The target is a hotdog fold thioesterase from Erythrobacteraceae, and the site considered here spans a helix, neighbouring strands and nearby loops. The binder is a nanobody (VHH).

Target sequence: MGLRMLDQHMNYRDMAHGGVLSTFADVAMSWQVHASEDPPLPVSTITLAVNFLAPARLGDWLVADMRIDRLGKRVAYCSGHILRGEEVLATATASFAVIRRI

Starting nanobody: QVQLQESGGGLVQAGDSLRLSCAASGRTSSIDGMGWFRQAPGKEREFVAASGSSTYYADSVKGRFTISRNNAKNTVYLQMNSLKPEDTAVYYCVAPPFIGSIGGIKLFIAPYWGQGTQVTVSS

The predicted pose of the binder on its target:
């Protein structure tokens, strides 16, 4: 798995659409699970819940601070934050179907 | 699972150069990129550089720092030239970095972090 770039048009001039932050949260938590095993552990999102606390702006660098709360045989649970510096822009929780080959 | 071990930190004078190294060990076949963050005293962690399919630098270090990789050894290097007192920080190796971008907004993710190496730049 290499680095990936996501491309999406903004819906508000200098502020990110909530969908952008939701996409970042989903990708960040699924990446956390995917990279937790070798070979990588493929997952599919079951649930995603995001609280939007402050807007992101054009030119921002955001950091995802995500953790695996539980990694089961069939379901993984994650939570965390999207940050700009010390400011929390979003909180999120998610569950993922874990796809293990035989 | 993956262990990241930084080395090469130290005390230098402003204008000096320093080269940091980070070796990944453990189950490294899933690591297709590595990078660096730093944390100055009293400040939050900030992105420095990442190398994967593309190379990225924070604006504050662009032109002064160069990231490079030896994929065969699962090792990343950070060559830091023209060091300033503002570069004083603990430098953390991270892997595998994911950098996403939507509409000019960038997101950084890395599940594994090293313990850090101190870089101190005296004026």
């Amino acid at each position: 798995m290499g680095l990936r770039m996501l491309d999406q048009h903004m819906n508000y001039r200098d502020m990110a659409h909530g969908g952008v932050l939701s996409t970042f949260a989903d990708v960040a938590m699924s990446w956390q699970v995917h990279a937790s095993e070798d070979p990588p552990l493929p997952v599919s999102t079951i649930t995603l819940a995001v609280n939007f606390l402050a807007p992101a702006r054009l030119g921002d660098w955001l950091v995802a601070d995500m953790r695996i709360d539980r990694l089961g045989k069939r379901v993984a649970y994650c939570s965390g934050h999207i940050l700009r510096g010390e400011e929390v822009l979003a909180t999120a929780t998610a569950s993922f179907a874990v796809i293990r080959r035989i | 699972q993956v262990q990241l071990q930084e080395s090469g930190g130290g005390l230098v004078q402003a204008g000096d150069s320093l080269r940091l190294s980070c070796a990944a060990s453990g189950r490294t076949s899933s690591i297709d990129g590595m990078g660096w963050f730093r944390q100055a005293p009293g400040k939050e962690r900030e992105f420095v550089a990442a190398s994967g399919s593309s190379t990225y630098y924070a604006d504050s270090v662009k032109g002064r720092f160069t990231i490079s990789r030896n994929n065969a050894k699962n090792t990343v290097y950070l060559q830091m030239n023209s060091l300033k007192p503002e570069d004083t920080a603990v430098y953390y190796c991270v892997a595998p970095p994911f950098i996403g971008s939507i509409g000019g907004i960038k997101l950084f993710i890395a599940p594994y972090w090293g313990q850090g190496t101190q870089v101190t730049v005296s004026s």

The target's helix presents Val20, Thr23, Phe24, Val27 and Trp31, beside a strand that includes Trp61 to Ala64. Numbering is sequential along each chain and follows no antibody scheme. All structures and binding changes are computed, not measured in the laboratory. Each mutant is built on the best design so far, called the parent.

## Mutant 1: Leu107Val

Leu107Val shortens a CDR3 side chain whose contacts are unknown, because the starting design cannot be reliably placed on the target. The substitution raises predicted binding relative to the parent and is carried forward. Val107 rests against target Phe24 and Leu62. Its compact, β-branched shape favours an extended backbone and may suit this hydrophobic spot between helix and strand.

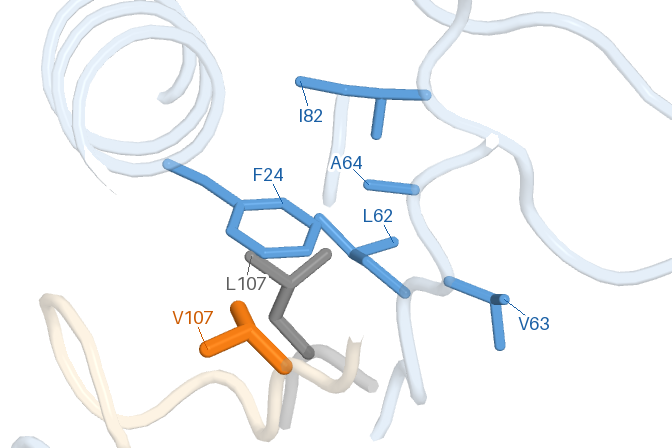
Leu107Val, with the old side chain in gray, the new one in orange and target residues, including Phe24 and Leu62, in blue. These views use one predicted model apiece and draw its polar contacts as dashes; the text goes by what most predictions agree on, which may be fewer bonds.

## Mutant 2: Ser29Thr

Ser29Thr adds a methyl group to a CDR1 serine that hydrogen-bonds to target Asp38. Compared with the parent, the mutant shows a large loss of predicted affinity. No reliable binding mode remains. Threonine retains the hydroxyl, so its branching may be responsible.

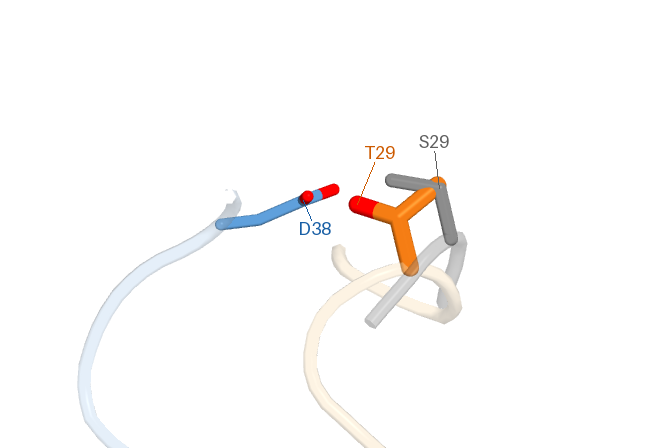
Ser29Thr, superposed on the parent pose, with target Asp38.

## Mutant 3: Ser29Arg, Tyr56Ile, Ile102Phe, Val107Pro

Ser29Arg replaces the partner of target Asp38, and Tyr56Ile a CDR2 residue touching target Met5. In CDR3, Ile102Phe alters a contact with target Leu6, Val20, Thr23 and Phe24, and Val107Pro one with Phe24 and Leu62. Against the parent, the prediction is far worse. The complex becomes uncertain. Proline could distort the CDR3 backbone, but no single substitution can be blamed.

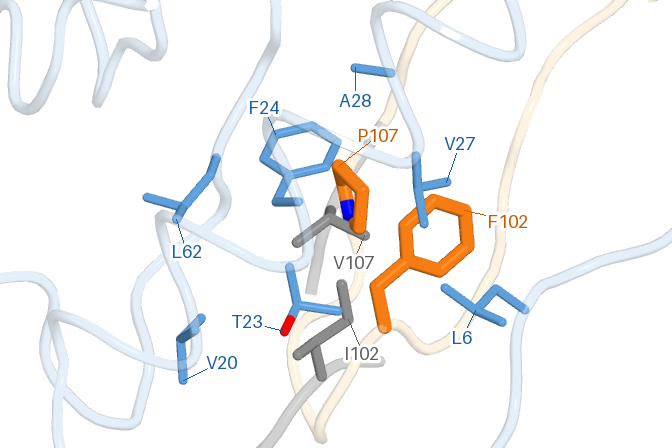
Ile102Phe and Val107Pro, superposed on the parent pose, with target Val20, Phe24 and Leu62.

## Mutant 4: Ile102Arg

Ile102Arg introduces a charge where CDR3 meets target Leu6, Val20, Thr23 and Phe24. Under this substitution, modelled binding is much poorer than the parent's. The binder has no dependable placement, plausibly because this largely nonpolar patch cannot compensate for burying a guanidinium group.

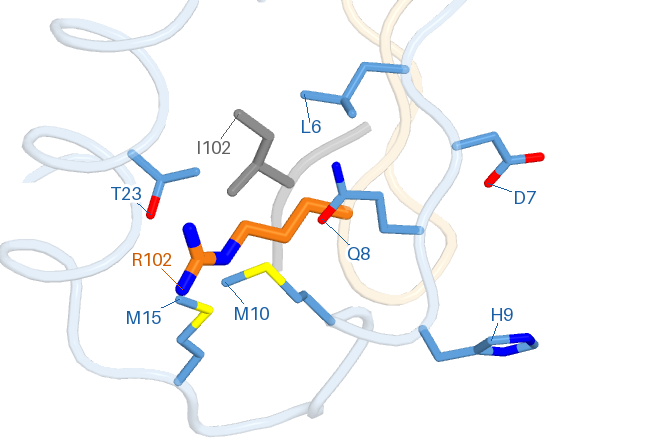
Ile102Arg, superposed on the parent pose, with target Leu6, Met10 and Thr23.

## Mutant 5: Ile105Tyr

Ile105Tyr changes a CDR3 residue nestled among target Val20, Ala56, Arg57, Leu58, Asp60 and Leu62. With tyrosine included, the binder is expected to underperform the parent by a wide margin. New contacts cannot be assigned, but the ring may be too large for the space isoleucine fills.

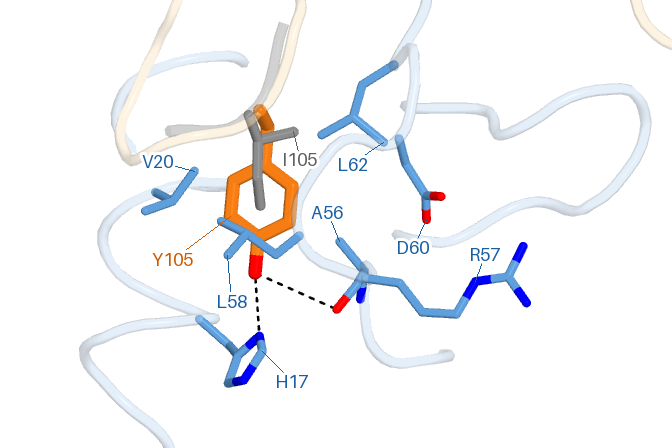
Ile105Tyr with target Val20, Ala56, Arg57 and Leu62.

## Mutant 6: Thr28Asn, Ser53Val, Ile99Tyr, Pro111Arg

Thr28Asn alters a CDR1 residue with no persistent contact, and Ser53Val a CDR2 serine hydrogen-bonded to the backbone of target Leu3. In CDR3, Ile99Tyr changes a contact with target Met5, and Pro111Arg one with Trp31 and Gln32. Together they put predicted binding far below the parent's. The pose is undetermined; the lost hydroxyl or the new charge might contribute, but their effects are not separated.

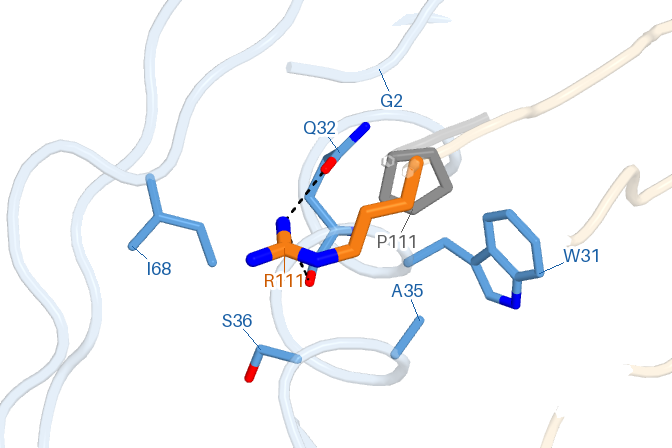
Pro111Arg with target Trp31, Gln32 and Ala35.

## Mutant 7: Phe98Leu

Phe98Leu removes a CDR3 ring lying against target Leu6, Val27 and Trp31. Compared with the parent, this binder shows a large gain in predicted affinity, and it becomes the new parent. Leu98 keeps only the Trp31 contact, so added packing at this position does not explain the gain. A smaller side chain may let the surrounding loop settle more comfortably.

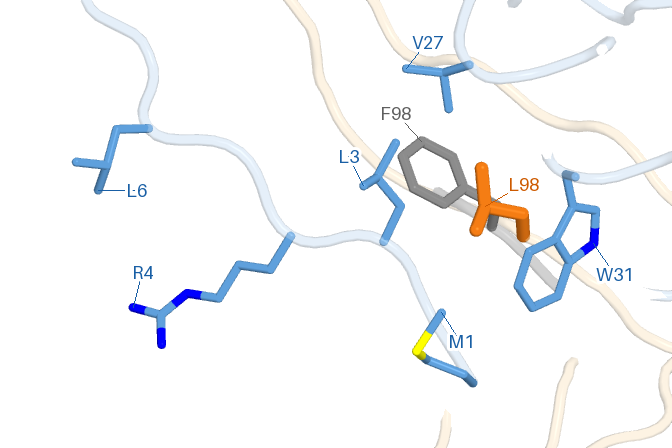
Phe98Leu with target Leu6, Val27 and Trp31.

## Mutant 8: Phe108Leu

Phe108Leu changes a CDR3 residue that touches target Val63 and pairs its backbone with Leu62 and Ala64. With the parent as reference, the computed result is far worse. Leu108 retains these interactions and adds target Trp61, but the binder shifts. Its Tyr56 gains target Trp61 and its Pro97 gains Trp31, while its Pro96 loses a backbone hydrogen bond to Trp31 and packing against Trp31 and Ala35. These losses along the helix may outweigh the gains.

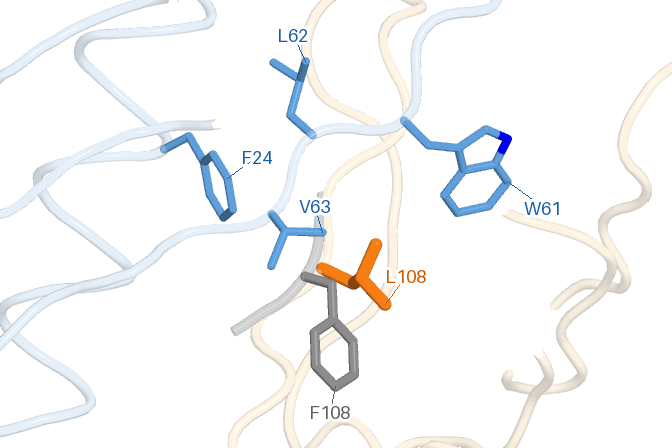
Phe108Leu with target Trp61, Leu62 and Val63.

## Mutant 9: Lys106Gln

Lys106Gln neutralizes a CDR3 residue that lies on target Trp61 and forms main-chain hydrogen bonds with Asp60 and Leu62. Under this substitution, predicted binding is much weaker than the parent's. Gln106 makes the same contacts, which leaves the decline unexplained.

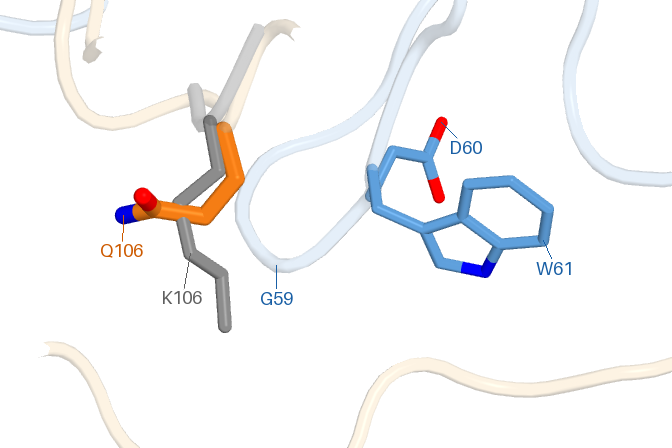
Lys106Gln with target Gly59, Asp60 and Trp61.

## Mutant 10: Ile102Ser

Ile102Ser places a small polar residue where CDR3 covers target Val20, Thr23 and Phe24. With serine present, the binder is expected to fall far short of the parent. It finds no convincing pose. Together with the arginine result, this suggests that the position needs nonpolar bulk.

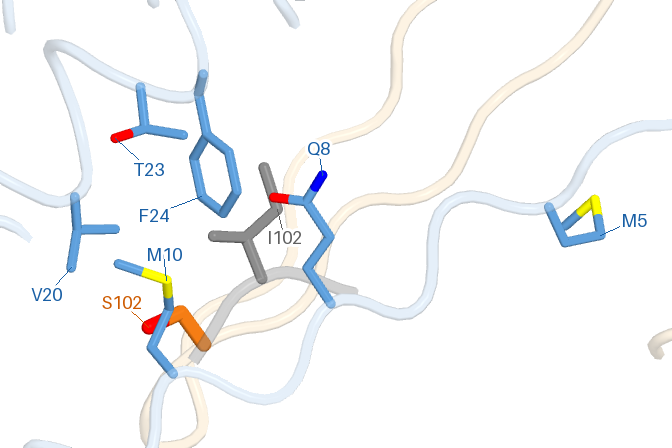
Ile102Ser with target Val20, Thr23 and Phe24.

## Mutant 11: Ser53Phe, Ile102Phe, Gly103Arg, Pro111Thr

Ser53Phe enlarges a CDR2 residue that grazes target Met1 and Gly2, and Gly103Arg a CDR3 residue that grazes Val20 and Leu58. Ile102Phe alters packing against target Val20, Thr23 and Phe24, and Pro111Thr against Trp31 and Gln32. The set sharply lowers predicted binding relative to the parent. The interface becomes undefined, perhaps through crowding, although the cause is not isolated.

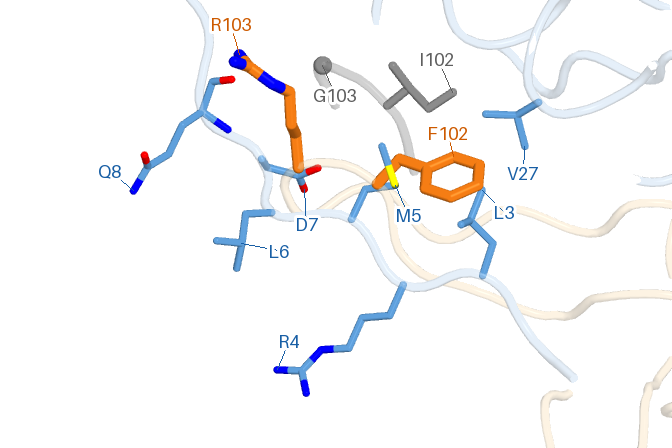
Ile102Phe and Gly103Arg, superposed on the parent pose, with target Met5, Leu6 and Val27.

## Mutant 12: Gly104Lys

Gly104Lys adds a long side chain where CDR3 brushes target Leu58 and Gly59. Compared with the parent, the mutant shows a steep loss of computed affinity. Its placement is unreliable, possibly because the loop needs backbone angles that glycine adopts most easily.

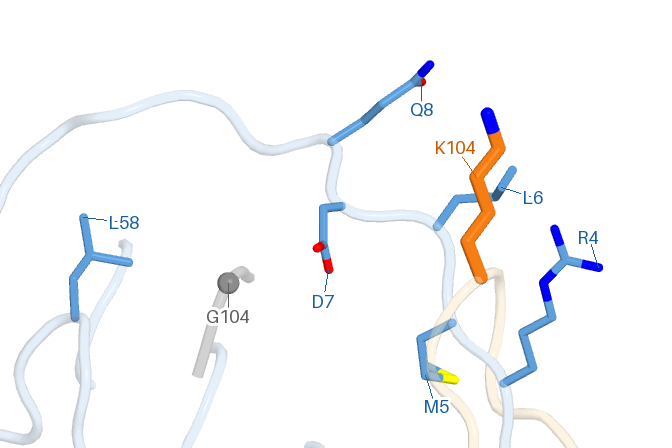
Gly104Lys, superposed on the parent pose, with target Leu6, Asp7 and Leu58.

## Mutant 13: Ser29Lys

Ser29Lys puts a positive charge on a CDR1 position now only lightly touching target Asp38. Set against the parent, the prediction is far worse. No trustworthy complex emerges despite the opposite charges, suggesting that size or loop shape matters more here.

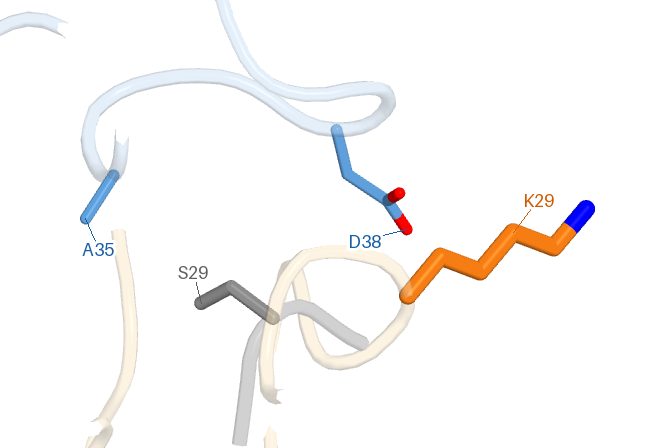
Ser29Lys, superposed on the parent pose, with target Ala35 and Asp38.

## Mutant 14: Ser101Tyr, Gly103Ser, Gly104Lys, Tyr112Leu

These substitutions affect marginal CDR3 contacts: Ser101Tyr near target Asp7, Gly103Ser near Val20 and Leu58, Gly104Lys near Leu58 and Gly59, and Tyr112Leu near Ala35 and Ser36. Under this combination, modelled binding is much worse than the parent's. The pose is unresolved. Gly104Lys is damaging alone and could suffice, so little follows about the others.

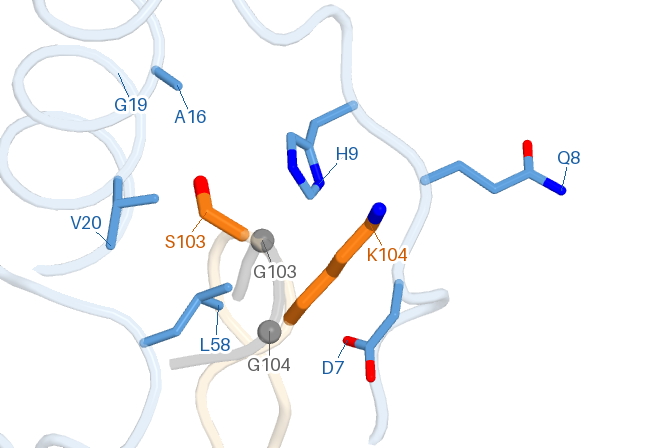
Gly103Ser and Gly104Lys, superposed on the parent pose, with target Asp7, Val20 and Leu58.

## Mutant 15: Pro97Gln

Pro97Gln replaces a CDR3 proline in slight contact with target Trp31. With glutamine included, this mutant is expected to trail the parent badly. Its position on the target is uncertain, perhaps because removing the proline ring loosens the loop in this background.

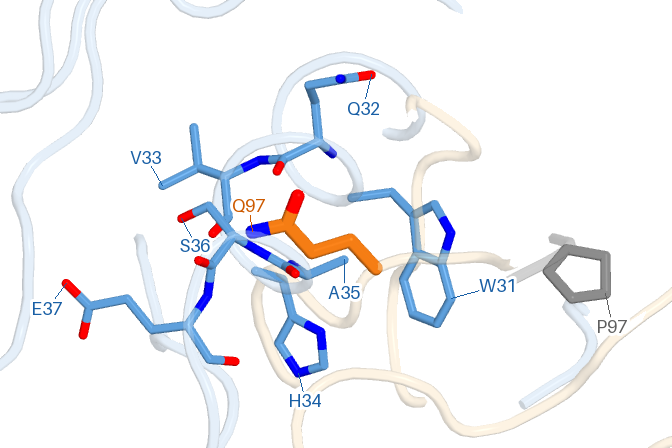
Pro97Gln, superposed on the parent pose, with target Trp31, Gln32 and Ala35.

## Mutant 16: Gly100Leu

Gly100Leu adds a hydrophobic side chain at a CDR3 position with no consistent target contact. The substitution takes predicted binding far below the parent's. Leu100 reaches target Thr23 and Val27, but the binder adopts a different pose, suggesting that the parent arrangement cannot readily accommodate it.

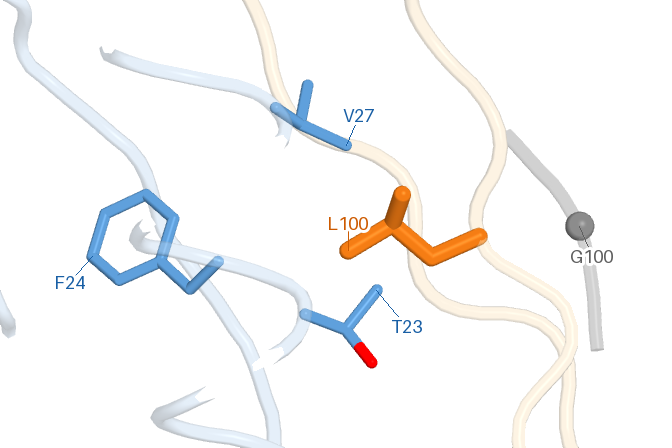
Gly100Leu with target Thr23, Phe24 and Val27, the parent superposed on the mutant pose.

## Mutant 17: Ser29Tyr

Ser29Tyr places an aromatic ring where CDR1 skims target Asp38. Compared with the parent, the binder shows a large drop in predicted affinity. Tyr29 still only skims Asp38. Elsewhere, binder Pro96 loses its backbone hydrogen bond to target Trp31 and its contact with Ala35, and binder Ile109 leaves target Met66. Bulk in CDR1 may therefore disturb CDR3 indirectly.

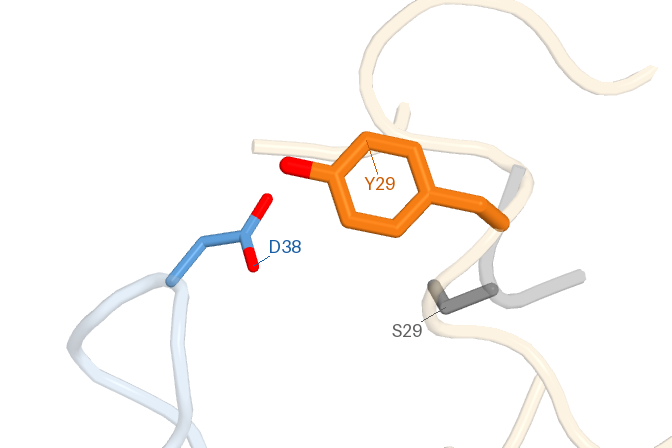
Ser29Tyr with target Asp38, the parent superposed on the mutant pose.

## Mutant 18: Pro97Gln, Gly100Leu, Lys106Gln, Phe108Leu

Pro97Gln, Gly100Leu, Lys106Gln and Phe108Leu are combined in CDR3. In the parent, Pro97 grazes target Trp31 and Gly100 has no regular partner, while Lys106 and Phe108 pair with the target strand and touch its Trp61 and Val63, respectively. With the parent as reference, the prediction is far better, and all four are kept.

Gln97 now packs against and hydrogen-bonds to target Trp31, and Gln106 does likewise with Trp61. Leu100 covers target Phe24 and Val27, Leu108 meets Trp61, and the strand pairing persists. The binder shifts, bringing its Ala50 and Tyr56 onto target Trp61 and its Gly104 into a main-chain hydrogen bond with target Gly59, while its Pro96 releases Trp31 and Ala35. Each substitution alone is strongly unfavourable in the same parent, so their effects are not additive. They may jointly support a loop arrangement that none sustains alone.

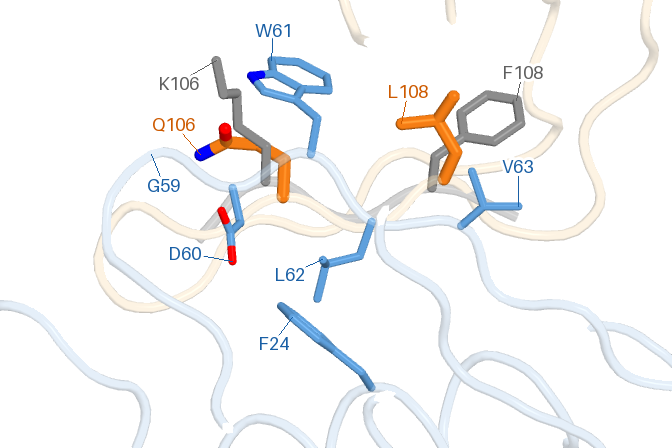
Phe108Leu and Lys106Gln with target Asp60, Trp61, Leu62 and Val63.

## The resulting design and the target's preferences

Mutant 18 is the best design overall and is predicted to bind far better than the start, with a confidently modelled interface. It carries Pro97Gln, Phe98Leu, Gly100Leu, Lys106Gln, Leu107Val and Phe108Leu.

Final nanobody: QVQLQESGGGLVQAGDSLRLSCAASGRTSSIDGMGWFRQAPGKEREFVAASGSSTYYADSVKGRFTISRNNAKNTVYLQMNSLKPEDTAVYYCVAPQLILSIGGIQVLIAPYWGQGTQVTVSS

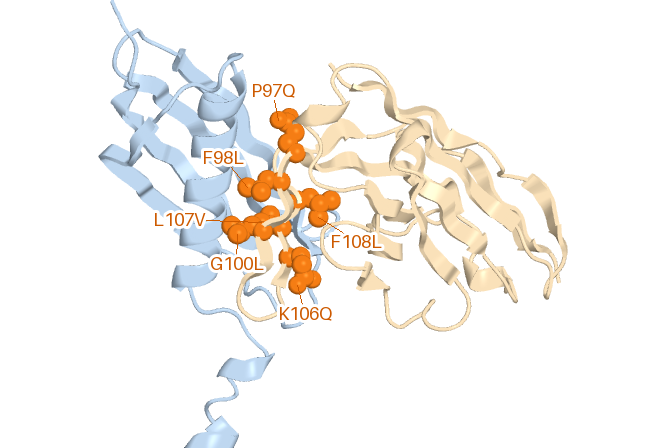
The final complex, with the target in pale blue, the binder in pale orange and side chains that differ from the start as orange spheres.

The predictions favour a CDR3 that pairs with the target strand while laying aliphatic side chains along the helix. Binder Gly104, Gln106 and Leu108 supply the backbone hydrogen bonds to target Gly59, Asp60, Leu62 and Ala64. Binder Leu100, Ile102, Ile105 and Val107 surround target Phe24, while binder Gln97, Leu98 and Ile109 engage Trp31. Target Trp61 gathers binder Phe47, Ala50, Tyr56, Gln106 and Leu108, and framework Glu44 hydrogen-bonds to the backbone of target Glu86.

The favoured side chains are of moderate size: leucine at binder position 98, valine at 107 and isoleucine at 102 and 105, with glycine retained at 104 and serine at 29. The predictions disfavour charged or small polar residues at 102, tyrosine at 105, lysine at 104 and larger residues at 29. They favour glutamine at 97 and 106 with leucine at 100 and 108 as a set, and argue against introducing any of these four alone.